User: What is the target, and where is its binding site?

Reply: It is a TetR family transcriptional regulator from Streptomyces, possibly just one domain of it. The site is a mostly helical patch with adjoining loops.

User: The target sequence is: MAYVSAEARREQLIEAAVRVIAREGADGATTRKIADEAKAPLASLHYCFQNKENLLLAVFAQLSEEMPVAADLPEGEGASLGDVLELCLTGAMRWSVENPVRARAMIEVTLWAERYDPELSVGFYATFLRSSEAVLRQVDVSLPDEELQSVLRVTMCLVDGLSLQLFSDGDKERTLRDTATACAMLKAFLKEGARETA

The starting minibinder, of 76 residues, is: MKLTLEEIKALALAKAKAAKAIDDEESADQTIADLFFSLLDYGVNPYDYLLDIVEIFAEEGVDVKDFFGEDYEKAQ

Backbone model:
């Protein structure tokens, strides 16, 4: 503890927690298992986070920040709403395929967060919706607010569902093919909507 | 306001008895951590009393050496 910065120790413990949560689930990831995974004294875990719940909240916050959002995408003149959503969905699924441990831990800790304090889960989705909607409005202003929000929620559902199936069998190639199918479905829906409002 | 050594030992003893009564390992570990934060709230560095704390817990049947890890070994 004395020879490692508090920030470095905190990061070490979060990274260890991610690995243990992915293997054991959030409930099974005891502070002793996390400290052992980090090769750190249990006292240092409690010094950094005070309790298990604060550690899990820190994991939730960090993984939430790592997820790609619409604001992280390159600007493209003439891009349609469908093109931007395709980049978002493909980006999220590529991240999940490339980071399966983190992707699994994210779902595990999100389910824990919902049980621990439902406002955390609601707050995460609400923040994602606001950030994404603001960016998407710069691309397309014709879709009514309720429909845009619904499409964004469905896009998030697709990420979650594809991820759960990825966790089931680890089939990365099928996951990316199904991502392309999901993108095609979204674009077809938006193209029909755009004709109706034009 | 500072605690006397006797008050520190009394607090540690109370926490040791509470930890002994807890079947759940995670909750028992949290009770040890709570002692640390209580002492810090009184301006007491728990590490100045590490050997006393370990001894008090051991006398109540609670082994806390693993909680402290190498810090306990260095204090020996």

How are mutations judged?

Reply: Each design is compared with the reference, the best design so far. All structures and binding effects here come from computation, not measurement.

User: What do D29E and K74T do?

Reply: The binder's Asp29, in helix 2, forms a salt bridge with target Arg32 and rests against Leu42, while Lys74, in helix 4, grazes target Tyr3. The design is predicted to bind worse. It has no reliable pose, so it is only an inference that glutamate's extra carbon misplaces the charge, and K74T may contribute.

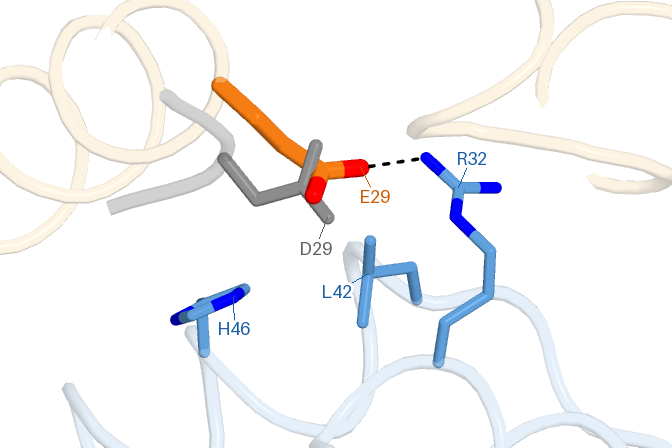
D29E is shown near target Arg32, Leu42 and His46, with the old side chain gray, the new one orange and target residues blue. Each close-up shows one of several predicted models, with close polar atoms joined by dashes; the text follows the consensus of the predictions, so the two can differ.

User: What about A33M with F37I?

Reply: Both positions lie on helix 2 against target His46, and Phe37 also meets target Gln50. Predicted binding is much weaker. The new contacts are uncertain, but branched isoleucine may be a poor substitute for a flat ring. Methionine's effect cannot be separated out.

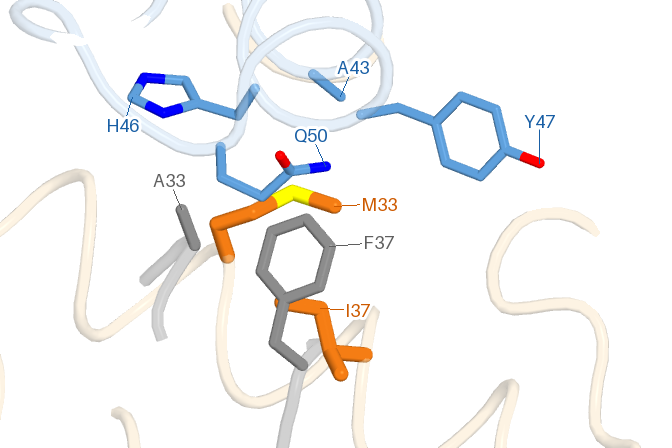
A33M and F37I appear with target Ala43, His46, Tyr47 and Gln50.

User: And F67M?

Reply: Phe67, in a binder loop, touches target Leu42, Ala43 and His46, and its backbone hydrogen-bonds to that of Ala43. This design scores below the reference. No dependable pose emerges, though flexible methionine plausibly covers less of this patch than the ring does.

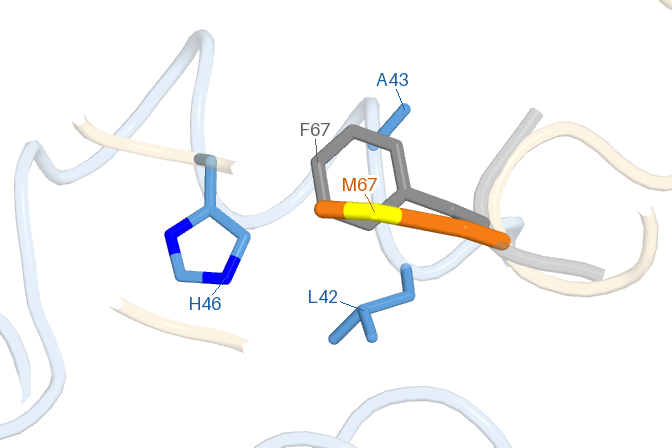
F67M is shown beside target Leu42, Ala43 and His46.

User: How do E25W and D66E fare?

Reply: Glu25, on helix 2, lies against target Arg32 in a salt bridge, and the binder's loop residue Asp66 brushes target Arg32 and Leu42. The modelled interaction gets far weaker, and the pose is unresolved. Trading a charge partner for bulky tryptophan could be responsible, but neither mutation is isolated.

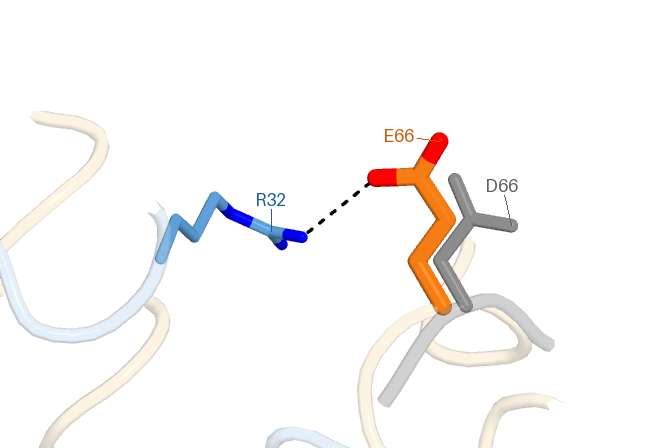
D66E is shown with target Arg32.

User: What does Q30T do?

Reply: Gln30, on helix 2, hydrogen-bonds to the backbone of target Gln50 and leans on Asn51. This single mutation makes a much poorer predicted binder. Its contacts are unclear, but threonine, although polar, is probably too short to reach that target loop.

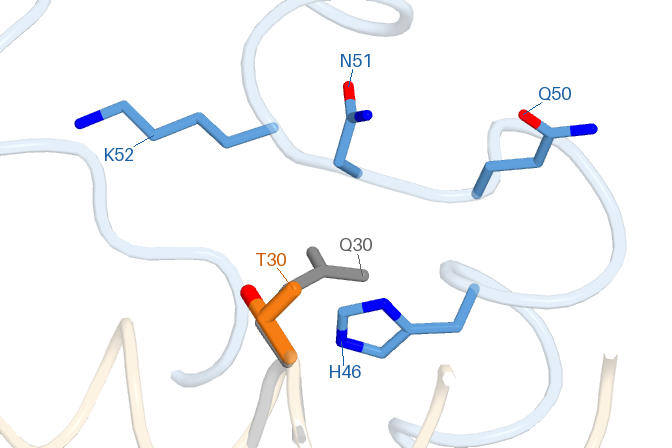
Q30T appears with target His46, Gln50, Asn51 and Lys52.

User: What about D66S and D71E?

Reply: Asp66 only skims target Arg32 and Leu42, and Asp71, on helix 4, has no lasting target contact. Predicted binding is essentially unchanged, so the reference stays. Ser66 skims the same residues and Glu71 remains uninvolved, suggesting that the charge at position 66 matters little.

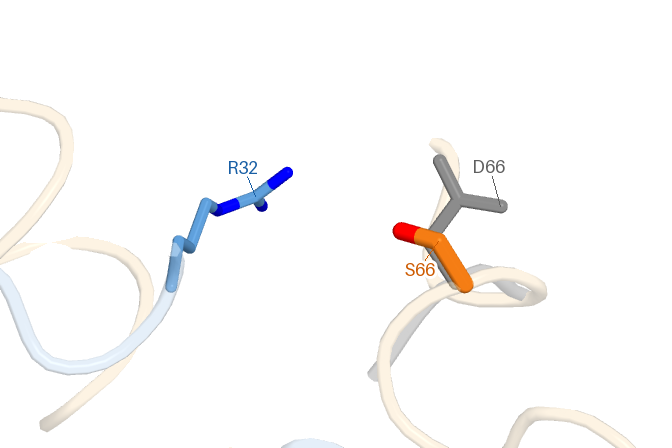
D66S is shown near target Arg32.

User: Suppose D29L, F37V, F67R and K74M come together?

Reply: On the target, Asp29 engages Arg32 and Leu42, Phe37 meets His46 and Gln50, Phe67 covers Leu42, Ala43 and His46, and Lys74 grazes Tyr3. The design scores far below the reference, with no trustworthy pose. Removing a salt bridge and two rings probably costs too much, though no single mutation can be blamed.

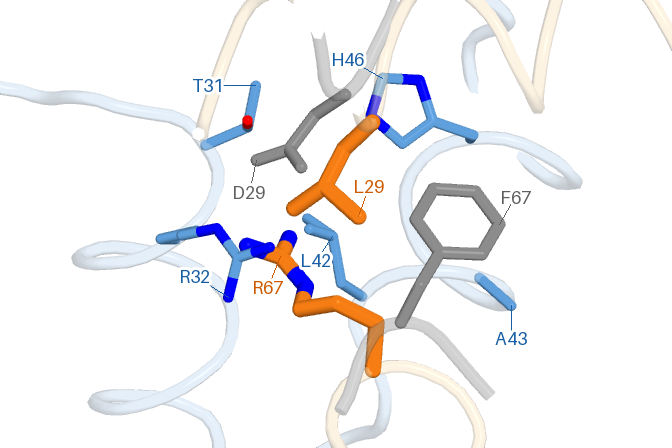
F67R and D29L are overlaid on the earlier design's pose, near target Arg32, Leu42, Ala43 and His46.

User: And E25N with A33S?

Reply: Glu25 pairs with target Arg32, and Ala33 sits against target His46. The modelled interaction gets weaker. The binder's placement is uncertain, but short, neutral asparagine may miss Arg32, or serine's hydroxyl may suit this packing site poorly.

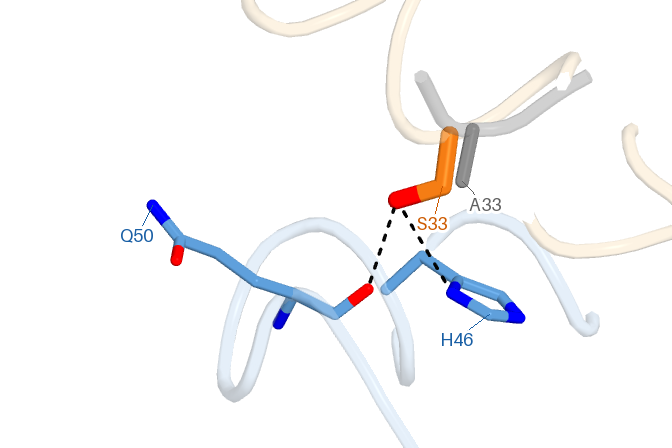
A33S appears beside target His46 and Gln50.

User: What happens with E25M and F68L?

Reply: Glu25 again starts in its salt bridge with target Arg32, while the binder's loop residue Phe68 lightly touches target Pro41 and Ala43. The result is a poorer predicted binder. Without a reliable pose, the lost charge and the lost ring both remain possible causes.

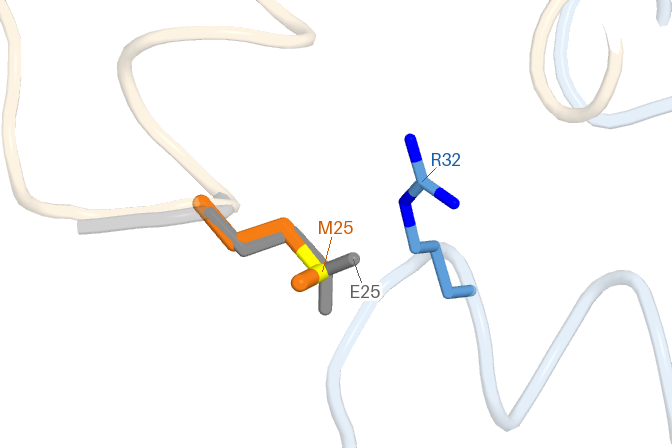
E25M is shown with target Arg32.

User: What about K15Y, E25Q, V62I and F67M?

Reply: Lys15, in helix 1, and Val62, in a loop, make no persistent target contact. Glu25 pairs with target Arg32, and Phe67 covers target Leu42, Ala43 and His46. The design is predicted to bind better and becomes the reference, carrying all four mutations forward.

Gln25 rests on Arg32 without the salt bridge. Met67 lies against Leu42, and its backbone hydrogen-bonds to the backbones of both Leu42 and Ala43. Tyr15 and Ile62 stay off the interface. The backbone pairing may help, but F67M alone scores below the start, so the gain seems to need one or more of the other mutations.

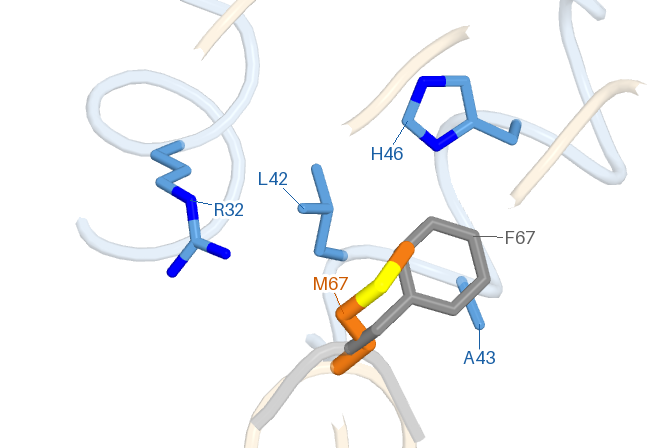
F67M appears with target Arg32, Leu42, Ala43 and His46.

User: What does L35G do?

Reply: Leu35 is on helix 2, with no steady hold on the target. Predicted binding is stronger, and L35G joins the reference. Gly35 makes no lasting contact either, but the binder's Phe37 exchanges target Gln50 for Ala43 and Tyr47, and Met67 gains packing against Ala43. Glycine usually destabilizes helices, yet removing leucine's bulk may let this one settle differently on the target.

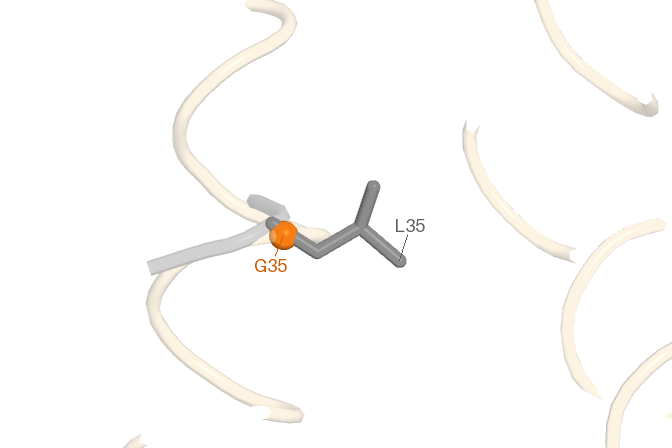
L35G is shown with no target residue close enough to draw.

User: How about F37V and K74M?

Reply: Phe37 now contacts target Ala43, His46 and Tyr47, while Lys74 has no consistent target partner. The design is predicted to bind far worse. Val37 keeps only His46, and Met74 just brushes target Met1. Valine is probably too small to span the ring's patch, which fits the other designs lacking Phe37, although each has additional mutations.

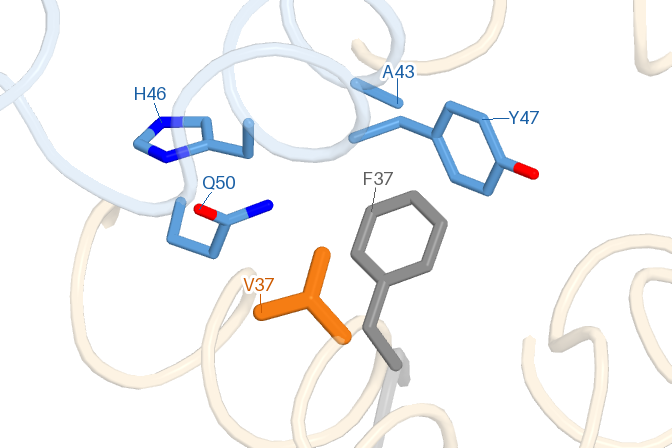
F37V is shown with target Ala43, His46, Tyr47 and Gln50.

User: And D29T with Y47F?

Reply: Asp29 holds its salt bridge to target Arg32 and touches Leu42. The binder's own Tyr47, in helix 3, grazes target Ala43. The modelled interaction gets much weaker, leaving no clear pose. Neutral threonine cannot keep the salt bridge, a plausible cause, though losing the tyrosine hydroxyl may also count.

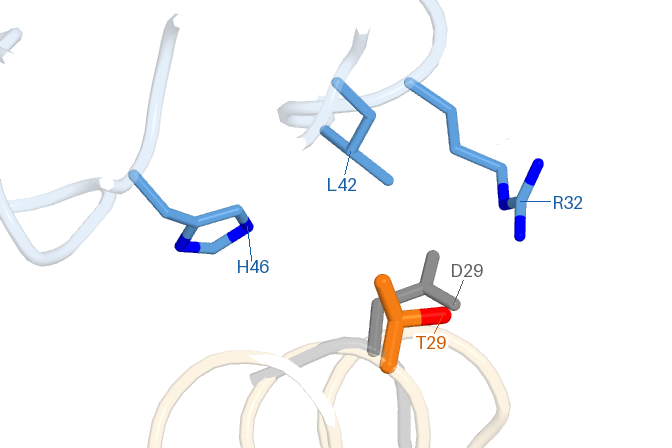
D29T is overlaid on the earlier design's pose, beside target Arg32, Leu42 and His46.

User: What do Q25W, E26Y, D29W and F68I do together?

Reply: Gln25 only brushes target Arg32 in this reference. Glu26, also on helix 2, sits against target Thr30 and Thr31, hydrogen-bonding to the side chain and backbone of Thr31. Asp29 engages target Arg32 and Leu42, and Phe68 rests on target Ala43. The design scores far below the reference and cannot be placed reliably. Three large aromatics likely crowd this polar region while removing its acidic partners, but individual effects are unknown.

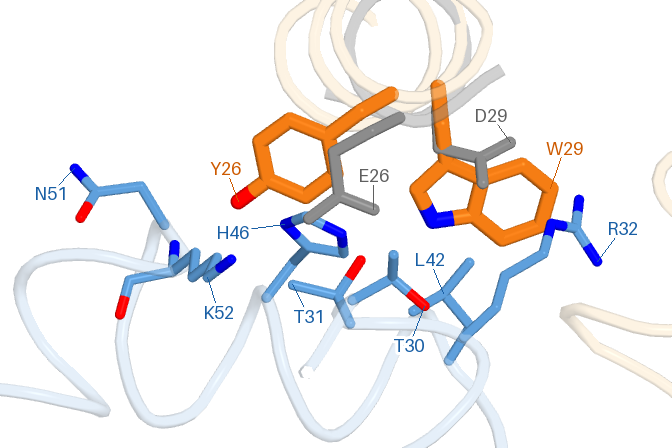
E26Y and D29W are overlaid on the earlier design's pose, near target Thr30, Thr31, Arg32 and Leu42.

User: What about A33F and L40K?

Reply: Ala33 touches only target His46, and Leu40, further along helix 2, skims target Tyr47. This is a better predicted binder, so both mutations enter the reference. Phe33 reaches target Leu42, Ala43 and His46, while Lys40 still just skims Tyr47. The binder's Phe37 and Met67 give up their packing against Ala43, and Asp29 loses packing against Arg32 but keeps the salt bridge. The new ring plausibly fills the patch that Phe67 covers in the starting design, although L40K may share the credit.

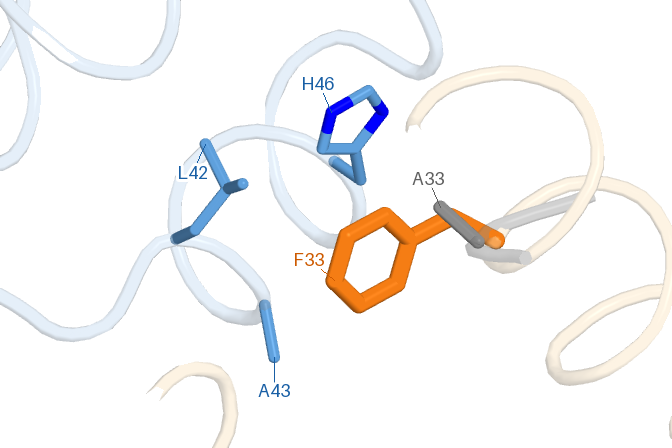
A33F appears with target Leu42, Ala43 and His46.

User: Which design is best overall?

Reply: The one carrying K15Y, E25Q, A33F, L35G, L40K, V62I and F67M. It is predicted to bind far better than the start, and its interface is modelled with confidence.

Its sequence is: MKLTLEEIKALALAYAKAAKAIDDQESADQTIFDGFFSLKDYGVNPYDYLLDIVEIFAEEGIDVKDMFGEDYEKAQ

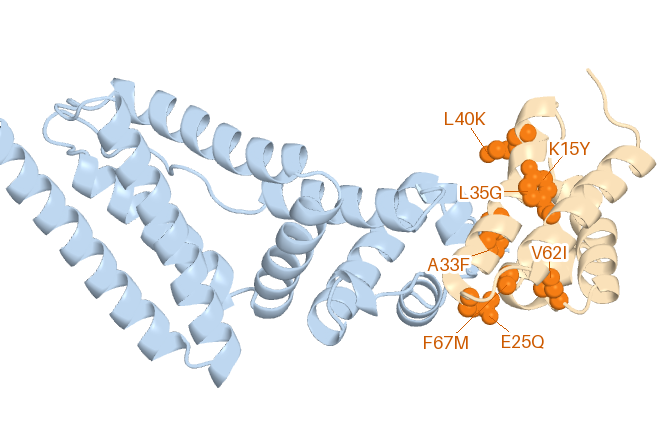
The whole final complex shows the target in pale blue and the binder in pale orange, with side chains that differ from the start as orange spheres.

User: What does this target want from a binder?

Reply: The predictions favor a helix with a polar stretch followed by an aromatic one. The binder's Glu26 hydrogen-bonds to target Thr31, Asp29 offers a short acid to target Arg32, and Gln30 has the reach for the backbone of target Gln50. Position 25 can be neutral glutamine, at least in combination. Phe33 and Phe37 then cover target Leu42, Ala43, His46 and Tyr47. In the binder's loop, Met67 pairs its backbone with target Leu42 and Ala43, and Phe68 rests on Ala43. Glycine is favored over leucine at position 35, apparently indirectly.

The predictions disfavor shortening Gln30 to threonine. With less certainty, because the mutations come in groups, they also argue against replacing Asp29, putting branched aliphatic residues in place of Phe37, and bringing bulky aromatics to positions 25, 26 and 29, which face the target's polar patch around Thr31 and Arg32.